The target is YcjD, an uncharacterized protein from Escherichia coli.

Target sequence: MIDKIKSNARDLRRNLTLQERKLWRYLRSRRFSDFKFRRQHPVGSYILDFACCSARVVVELDGGQHDLAVAYDSRRTSWLESQGWTVLRFWNNEIDCNEETVLENILQELNRRSPSP

Starting minibinder sequence: MRRLAEAFREVVDILFDELPRFDPSLSAETVRGYALRFERIMREIRERGLEVSLEKAREVRELLREVLRAAGPSMRERVARALRRLEEAIREEE

Here is the predicted structure of the unmutated complex.
Amino acid sequence: MIDKIKSNARDLRRNLTLQERKLWRYLRSRRFSDFKFRRQHPVGSYILDFACCSARVVVELDGGQHDLAVAYDSRRTSWLESQGWTVLRFWNNEIDCNEETVLENILQELNRRSPSP
Amino acid sequence: MRRLAEAFREVVDILFDELPRFDPSLSAETVRGYALRFERIMREIRERGLEVSLEKAREVRELLREVLRAAGPSMRERVARALRRLEEAIREEE
């Protein structure tokens, strides 16, 4: 753990994309105040972009379709789901062009996964 | 990119399935460390797009060279074969 923490210190200084910064701002806003998100949260051998541990919801942004990553992402998603996570993945341009729809989808899934009144 | 994608699938199979199952000389912690390094590389590709893919493929090559040096007898040839395929795929993209 400590050697991994030292190695990961450089990763924690990695610049977020514009879309990642925008989404993070919203996830910390009053609209999502009932849900605590963590950035770059490790689970097993994976690192989740934005994780709400209490609801077991992860939100991830994708810069574009990548043949290199297709099989890997499928295996990754299957494993996370087997551990009880729901993976919500959005394209960066969805954040740019349809942000309200993205935010509502995230909130609806969070509420579905959490106890309601 | 097709050959690179195929090479990456072999690396995934080695790191996530085959090493944990077939190489008793490597600790679970060591194998997980390799998997985490690969996850960080894949996150860069996912986030930054296709333009970084050759750079990241070279990083996977270096990871696999490290794995080859550590691999026990049961996995050494398998890892070496995957490394050769990855090196060939990288050359085709250069």

All structures and outcomes here are computed predictions rather than measurements, and real binding may differ.

L50P and R9A alter binder Leu50, which rests against target His66, and binder Arg9, which lies against target Ala71. Is the pair beneficial, detrimental or neutral? Detrimental, by prediction, so the starting design remains the baseline. Pro50 only grazes target Gln65, and Ala9 hardly reaches Ala71. Proline may strain the binder's third helix, though this trial cannot separate the two mutations.

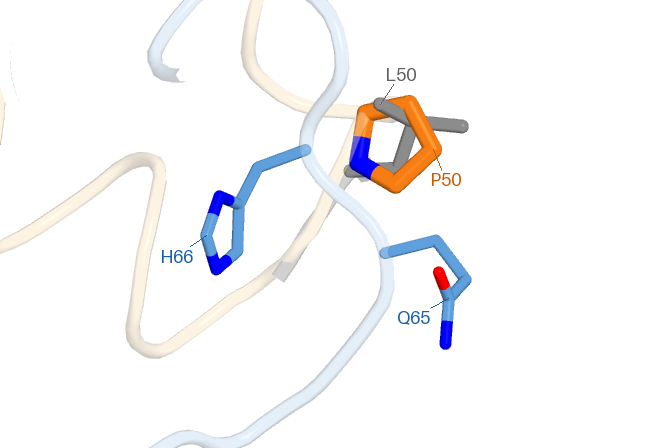
L50P beside target Gln65 and His66, with the old side chain gray, the new one orange and target residues blue. Dashes in these pictures mark polar contacts in a single prediction; the text counts only contacts that most of the models share.

S53R replaces a serine in the binder's third helix that just brushes target Leu68. Any binding penalty? Probably, according to the prediction, and the baseline stays. Arg53 makes little more of Leu68 than serine does. Binder Met1 loses its contact with Leu68 while binder Leu50 gains one, so the contacts offer no clear explanation.

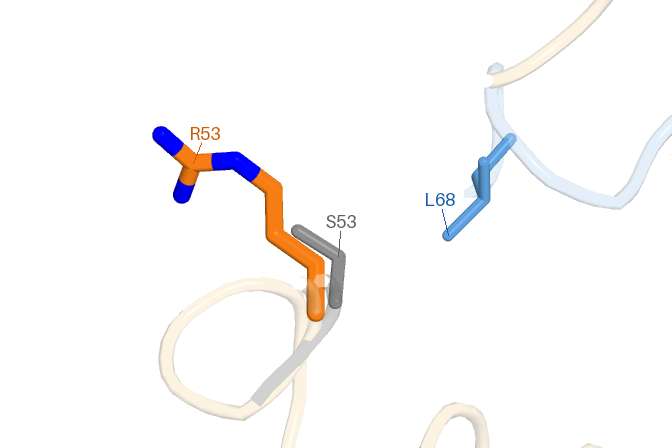
S53R beside target Leu68.

L50A trims the binder leucine that leans on target His66. Does it disrupt association with the target? No, predicted association improves, and L50A enters the baseline. The backbone of Ala50 hydrogen bonds to the backbone of target Gln65. A small, uncharged side chain that suits a helix may let this part of the binder settle more comfortably against the target loop.

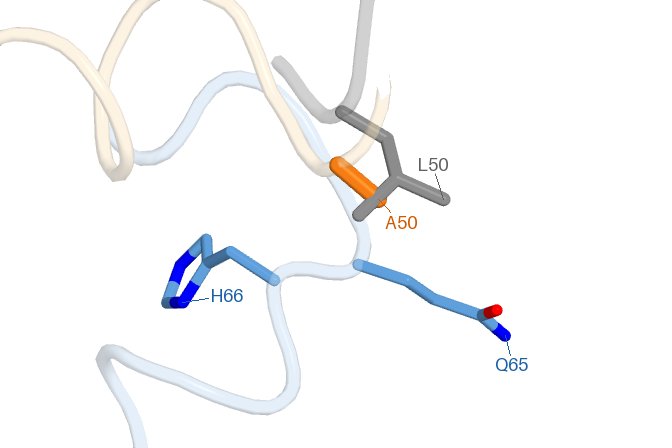
L50A beside target Gln65 and His66.

S53R now comes on the Ala50 baseline, where binder Ser53 sits against target Leu68. Is this variant a stronger binder? No, it is predicted to be about equivalent, and Ser53 stays. Arg53 keeps the Leu68 contact and forms a salt bridge with target Asp67. Losses elsewhere, including binder Ile45 against target His66, may offset that charge pair.

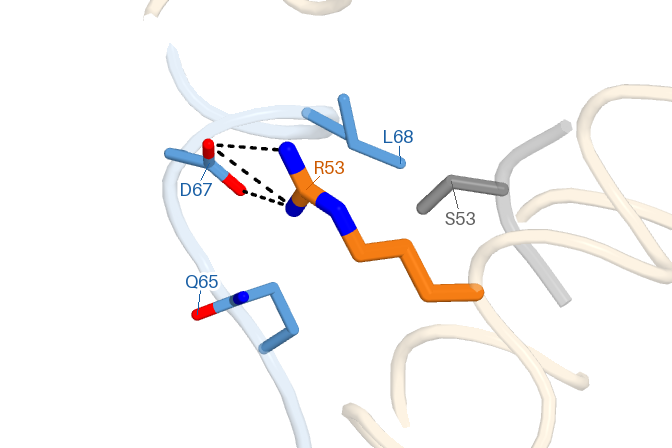
S53R near target Gln65, Asp67 and Leu68.

E39P falls in the binder's second helix. Glu39 lies against target Tyr46 and Ile47, hydrogen bonds to target Tyr72 and the Ile47 backbone, and forms a salt bridge with target Arg76. Keep or toss? Toss; predicted binding worsens. Pro39 retains only contact with Ile47, and the binder shifts on the target. Proline's side chain cannot make those polar bonds, and its missing backbone NH probably disturbs the helix.

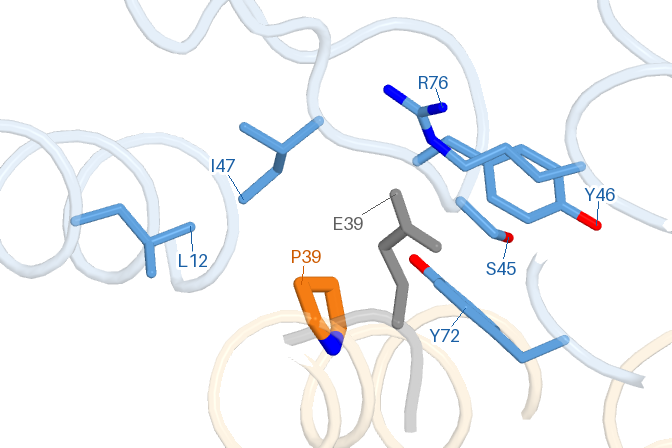
E39P with target Leu12, Ser45, Tyr46, Ile47, Tyr72 and Arg76.

V12I enlarges a valine in the binder's first helix that touches target Tyr72 and Arg75. Which describes it: beneficial, detrimental or neutral? Neutral in the prediction, so Val12 remains. Ile12 meets the same target residues, which suggests that valine already supplies the useful hydrophobic surface.

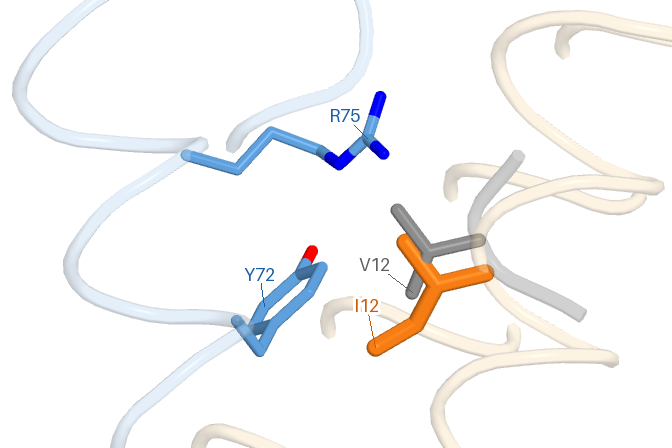
V12I beside target Tyr72 and Arg75.

R9A is paired with E47R. Binder Arg9 now only skims target Ala71, while binder Glu47, in the second helix, sits near the negative charges of target Glu20 and Asp49. Does binding pay a penalty? None; the prediction shows a gain, and both mutations join the baseline.

Ala9 has no consistent target contact, whereas Arg47 lies against Glu20 and forms a salt bridge with it. Turning repulsion into attraction is a plausible explanation, although neither mutation is tested alone.

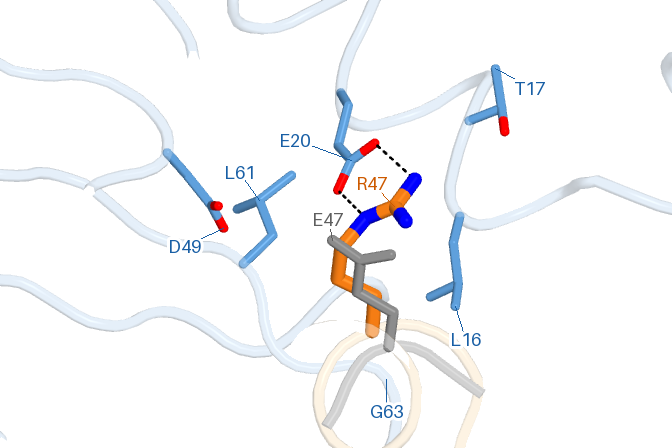
E47R with target Leu16, Thr17, Glu20, Asp49, Leu61 and Gly63.

A5Y and E39M change binder Ala5, which touches target Leu68, and binder Glu39, with its polar bonds to target Ile47, Tyr72 and Arg76. Do they disrupt association? Yes, predicted association suffers severely, and neither is kept. The binder can no longer be placed reliably, so its new contacts are unknown. Tyrosine might crowd Leu68, and methionine lacks glutamate's polar chemistry; either or both could be responsible.

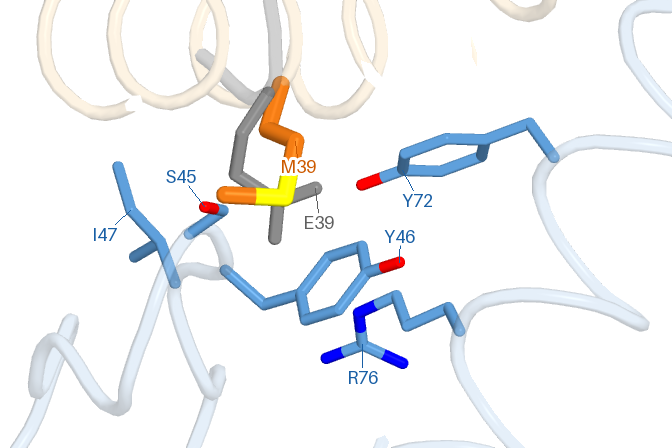
E39M with target Ser45, Tyr46, Ile47, Tyr72 and Arg76.

E39S shortens that same binder glutamate, which reaches across target Tyr46, Ile47, Tyr72 and Arg76. Is the variant a stronger binder than the baseline? Yes, slightly stronger by prediction, and E39S is carried forward.

Ser39 gives up the Arg76 salt bridge but hydrogen bonds to target Tyr72 and the backbone of target Ser45. Nearby, binder Arg46 trades a salt bridge with target Asp73 for one with target Asp49. Hydrogen bonding thus seems more important at position 39 than negative charge.

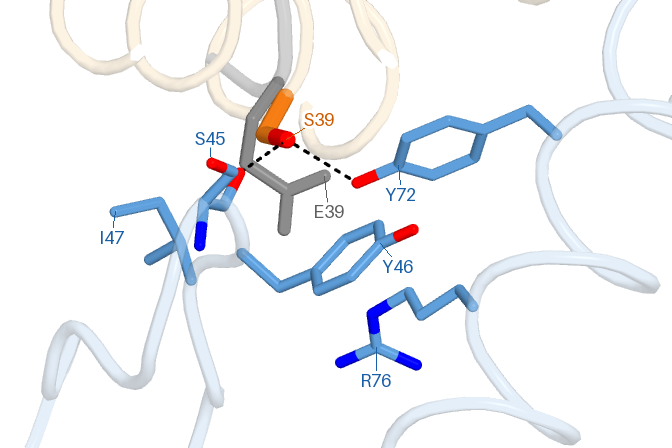
E39S with target Ser45, Tyr46, Ile47, Tyr72 and Arg76.

F16S replaces a phenylalanine in the binder's first helix that contacts target Ser45, Tyr46, Tyr72 and Arg75. For binding, is it one to keep or toss? Toss; binding is predicted to be far worse. Ser16 manages only a glancing contact with Tyr46. The aromatic ring probably fills the space between these two stretches of the target, which serine is too small to span.

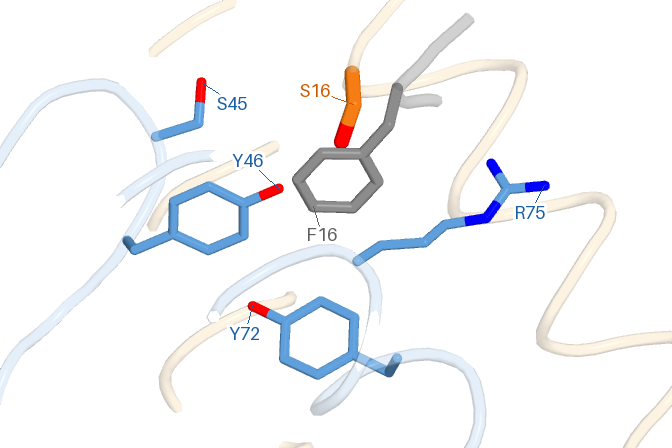
F16S among target Ser45, Tyr46, Tyr72 and Arg75.

A35G and S53R affect binder Ala35 and Ser53, which lightly brush target Ser45 and Leu68, respectively. Beneficial, detrimental or neutral? The computed effect is neutral, and the baseline holds. Gly35 stays marginal, while Arg53 again pairs with target Asp67. That salt bridge appears to add little, though glycine's flexibility in a helix could mask a gain.

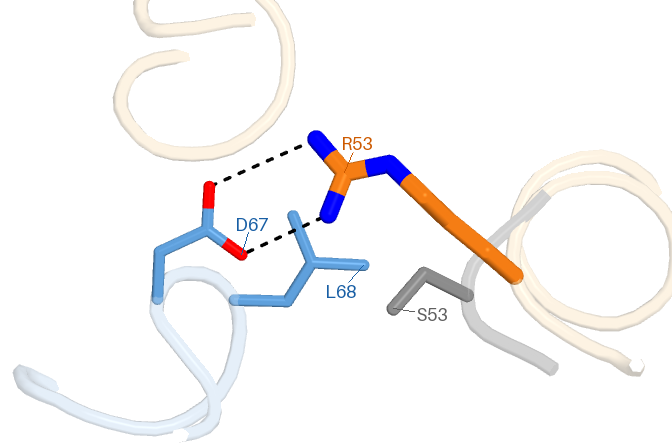
S53R beside target Asp67 and Leu68.

R46N replaces an arginine in the binder's second helix that forms salt bridges with target Asp49 and Glu60 and hydrogen bonds with target Leu61, Gly63 and His66. Is there a binding penalty? None is predicted, and no bonus either, so Arg46 stays.

Asn46 keeps the backbone bond to Gly63 and hydrogen bonds to target Asp73, while binder Arg43 takes up a salt bridge with Glu60. This compensation, along with removing a positive charge near target Arg89, may explain why so well connected a residue is replaceable.

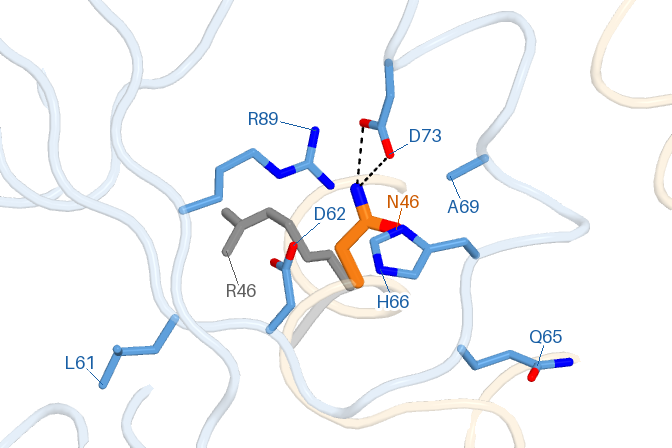
R46N with target Leu61, Asp62, Gln65, His66, Ala69, Asp73 and Arg89.

L36R changes a leucine in the binder's second helix that rests on target Ser45 and Ile47. Is association disrupted? Yes, modelled association weakens, and Leu36 is retained. Arg36 still touches Ser45 but leaves Ile47. It hydrogen bonds to the backbone of target Gly44, while binder Arg32 loses its own bond there. The likely cost is a hydrophobic contact surrendered for a bond the binder already had.

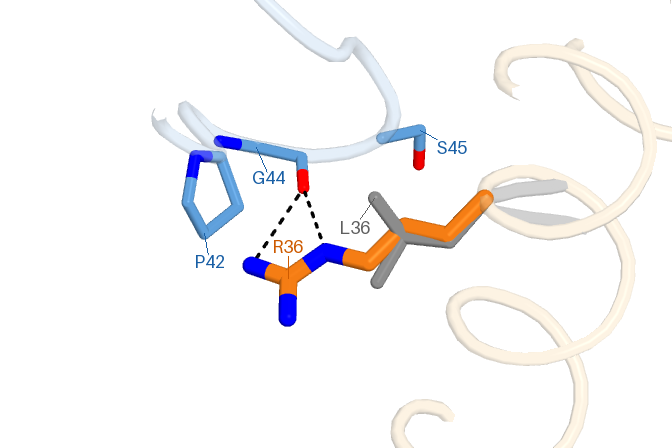
L36R near target Pro42, Gly44 and Ser45, with the old binder overlaid on the new pose.

F16Y adds a hydroxyl to the binder ring lying among target Ser45, Tyr46, Tyr72 and Arg75. Does this variant bind more strongly than the baseline? No, expected binding is about the same, and Phe16 stays. Tyr16 preserves those contacts and hydrogen bonds to Arg75 and the Ser45 backbone, while binder Ser39 switches from the Ser45 backbone to that of target Ile47. Taken with F16S, this suggests that the ring is what matters.

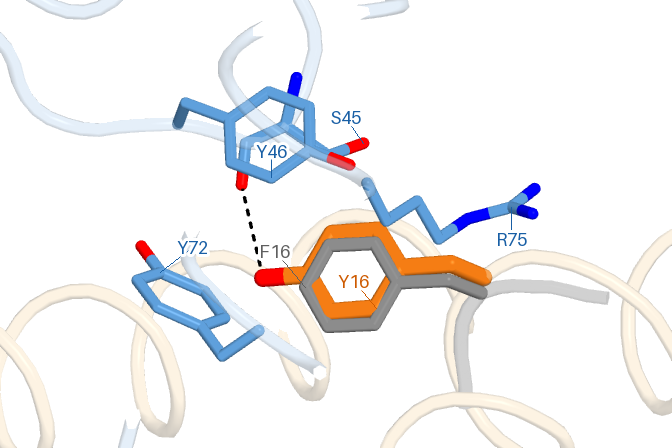
F16Y among target Ser45, Tyr46, Tyr72 and Arg75.

D17W and A50D replace binder Asp17 and Ala50, which in this baseline only graze target Arg75 and Gln65, respectively. Keep the pair or toss it? Toss it; computed binding declines. Trp17 scarcely engages Arg75. Asp50 contacts target Gln65 and His66 and hydrogen bonds to the target backbone, but brings negative charge close to target Asp67. Repulsion may outweigh the added bonds, although the bulky tryptophan could also contribute.

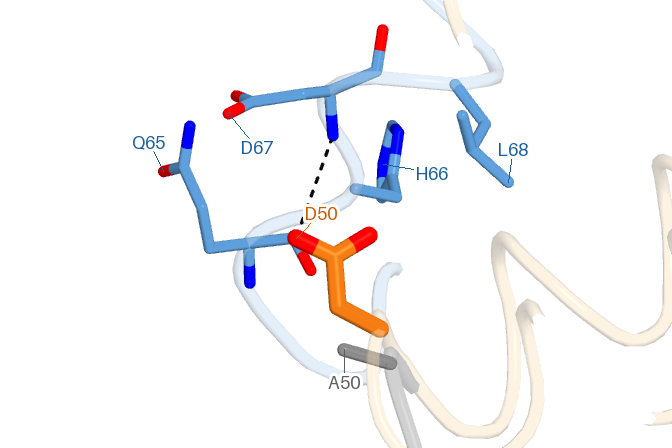
A50D beside target Gln65, His66, Asp67 and Leu68.

A5Q lengthens the alanine in the binder's first helix that meets target Leu68. Is the effect beneficial, detrimental or neutral? Neutral, as modelled, leaving Ala5 in place. Gln5 touches target Asp67 and Leu68 and hydrogen bonds to the Asp67 backbone. The new bond may do little more than replace one with water.

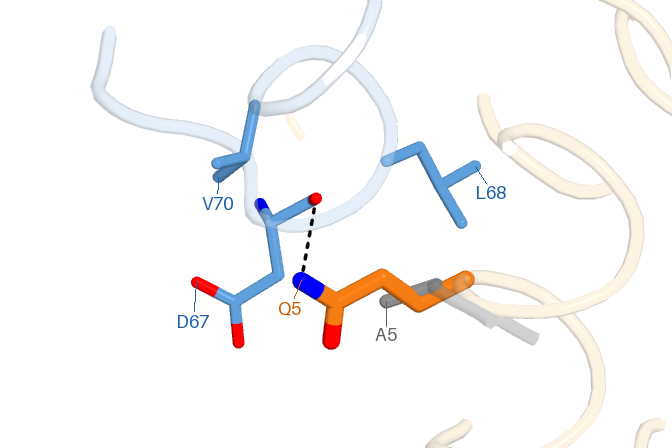
A5Q near target Asp67, Leu68 and Val70.

D17P and M42L alter binder Asp17, at the edge of target Arg75, and binder Met42, which lies against target Ala69 and Tyr72. Any cost to binding? Yes, a large predicted penalty, so both are dropped. Pro17 contacts Arg75 and Leu42 keeps methionine's partners, so these contacts explain little. Proline may distort the first helix, or branched leucine may fit less well; the trial cannot tell which.

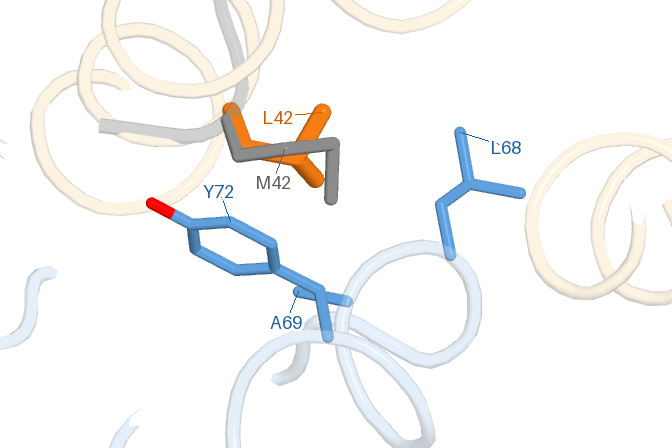
M42L near target Leu68, Ala69 and Tyr72.

F38V swaps out a phenylalanine in the binder's second helix that sits against target Tyr72. Does this disrupt association? Yes, association is predicted to weaken, and Phe38 stays. Val38 makes no sustained contact with the target, and binder Met42 loses touch with target Ala69. Valine is probably too short to reach Tyr72 and support the surrounding packing.

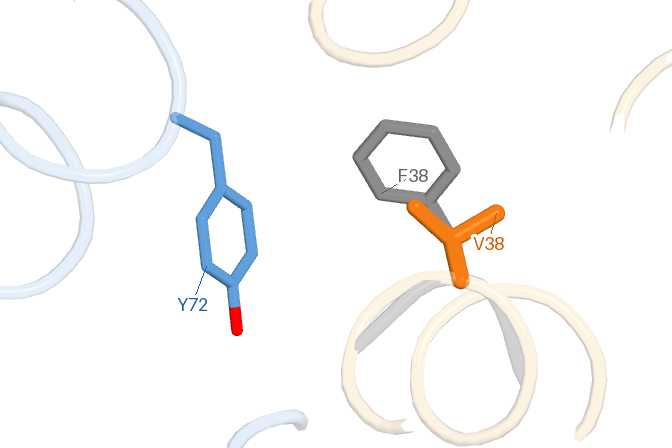
F38V beside target Tyr72.

The best design overall carries R9A, E39S, E47R and L50A. It is predicted to bind far better than the starting design, and its interface is modelled with confidence.

Final minibinder sequence: MRRLAEAFAEVVDILFDELPRFDPSLSAETVRGYALRFSRIMREIRRRGAEVSLEKAREVRELLREVLRAAGPSMRERVARALRRLEEAIREEE

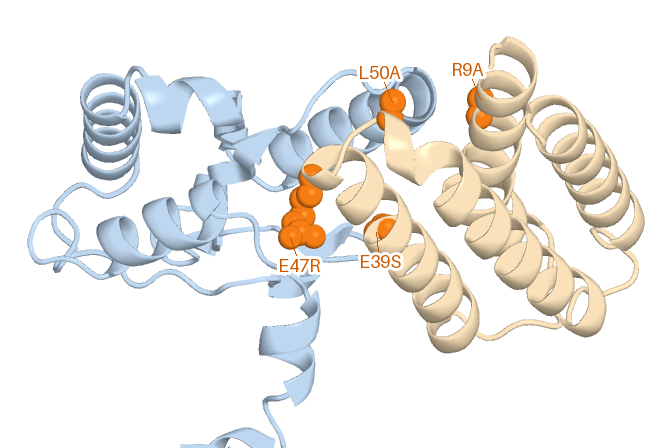
The final complex, with the target pale blue, the binder pale orange and side chains that differ from the start as orange spheres.

The predictions favor a binder that surrounds target Tyr72 and the stretch from Ser45 to Ile47 with hydrophobic side chains. Binder position 16 wants an aromatic ring, either phenylalanine or tyrosine; position 38 prefers phenylalanine to valine, and position 36 prefers leucine to arginine. Binder Val12 and Met42 complete the packing around Tyr72, while the start of the first helix covers target Leu68. Amid these contacts, binder position 39 appears to need a side chain that can hydrogen bond, with serine slightly ahead of glutamate.

Facing the target's acidic Glu20, Asp49 and Glu60, the favored design has arginines at binder positions 43, 46 and 47, though asparagine serves about as well at 46 and Arg47 is seen only together with Ala9. Beside target Gln65 and His66, a small, uncharged alanine is the best residue tried at binder position 50.

The predictions argue against shrinking the aromatic side chains, and, less directly, against placing prolines in the helices or acidic residues beside the target's own. Extra polar contacts from binder positions 5 and 53 bring no predicted gain.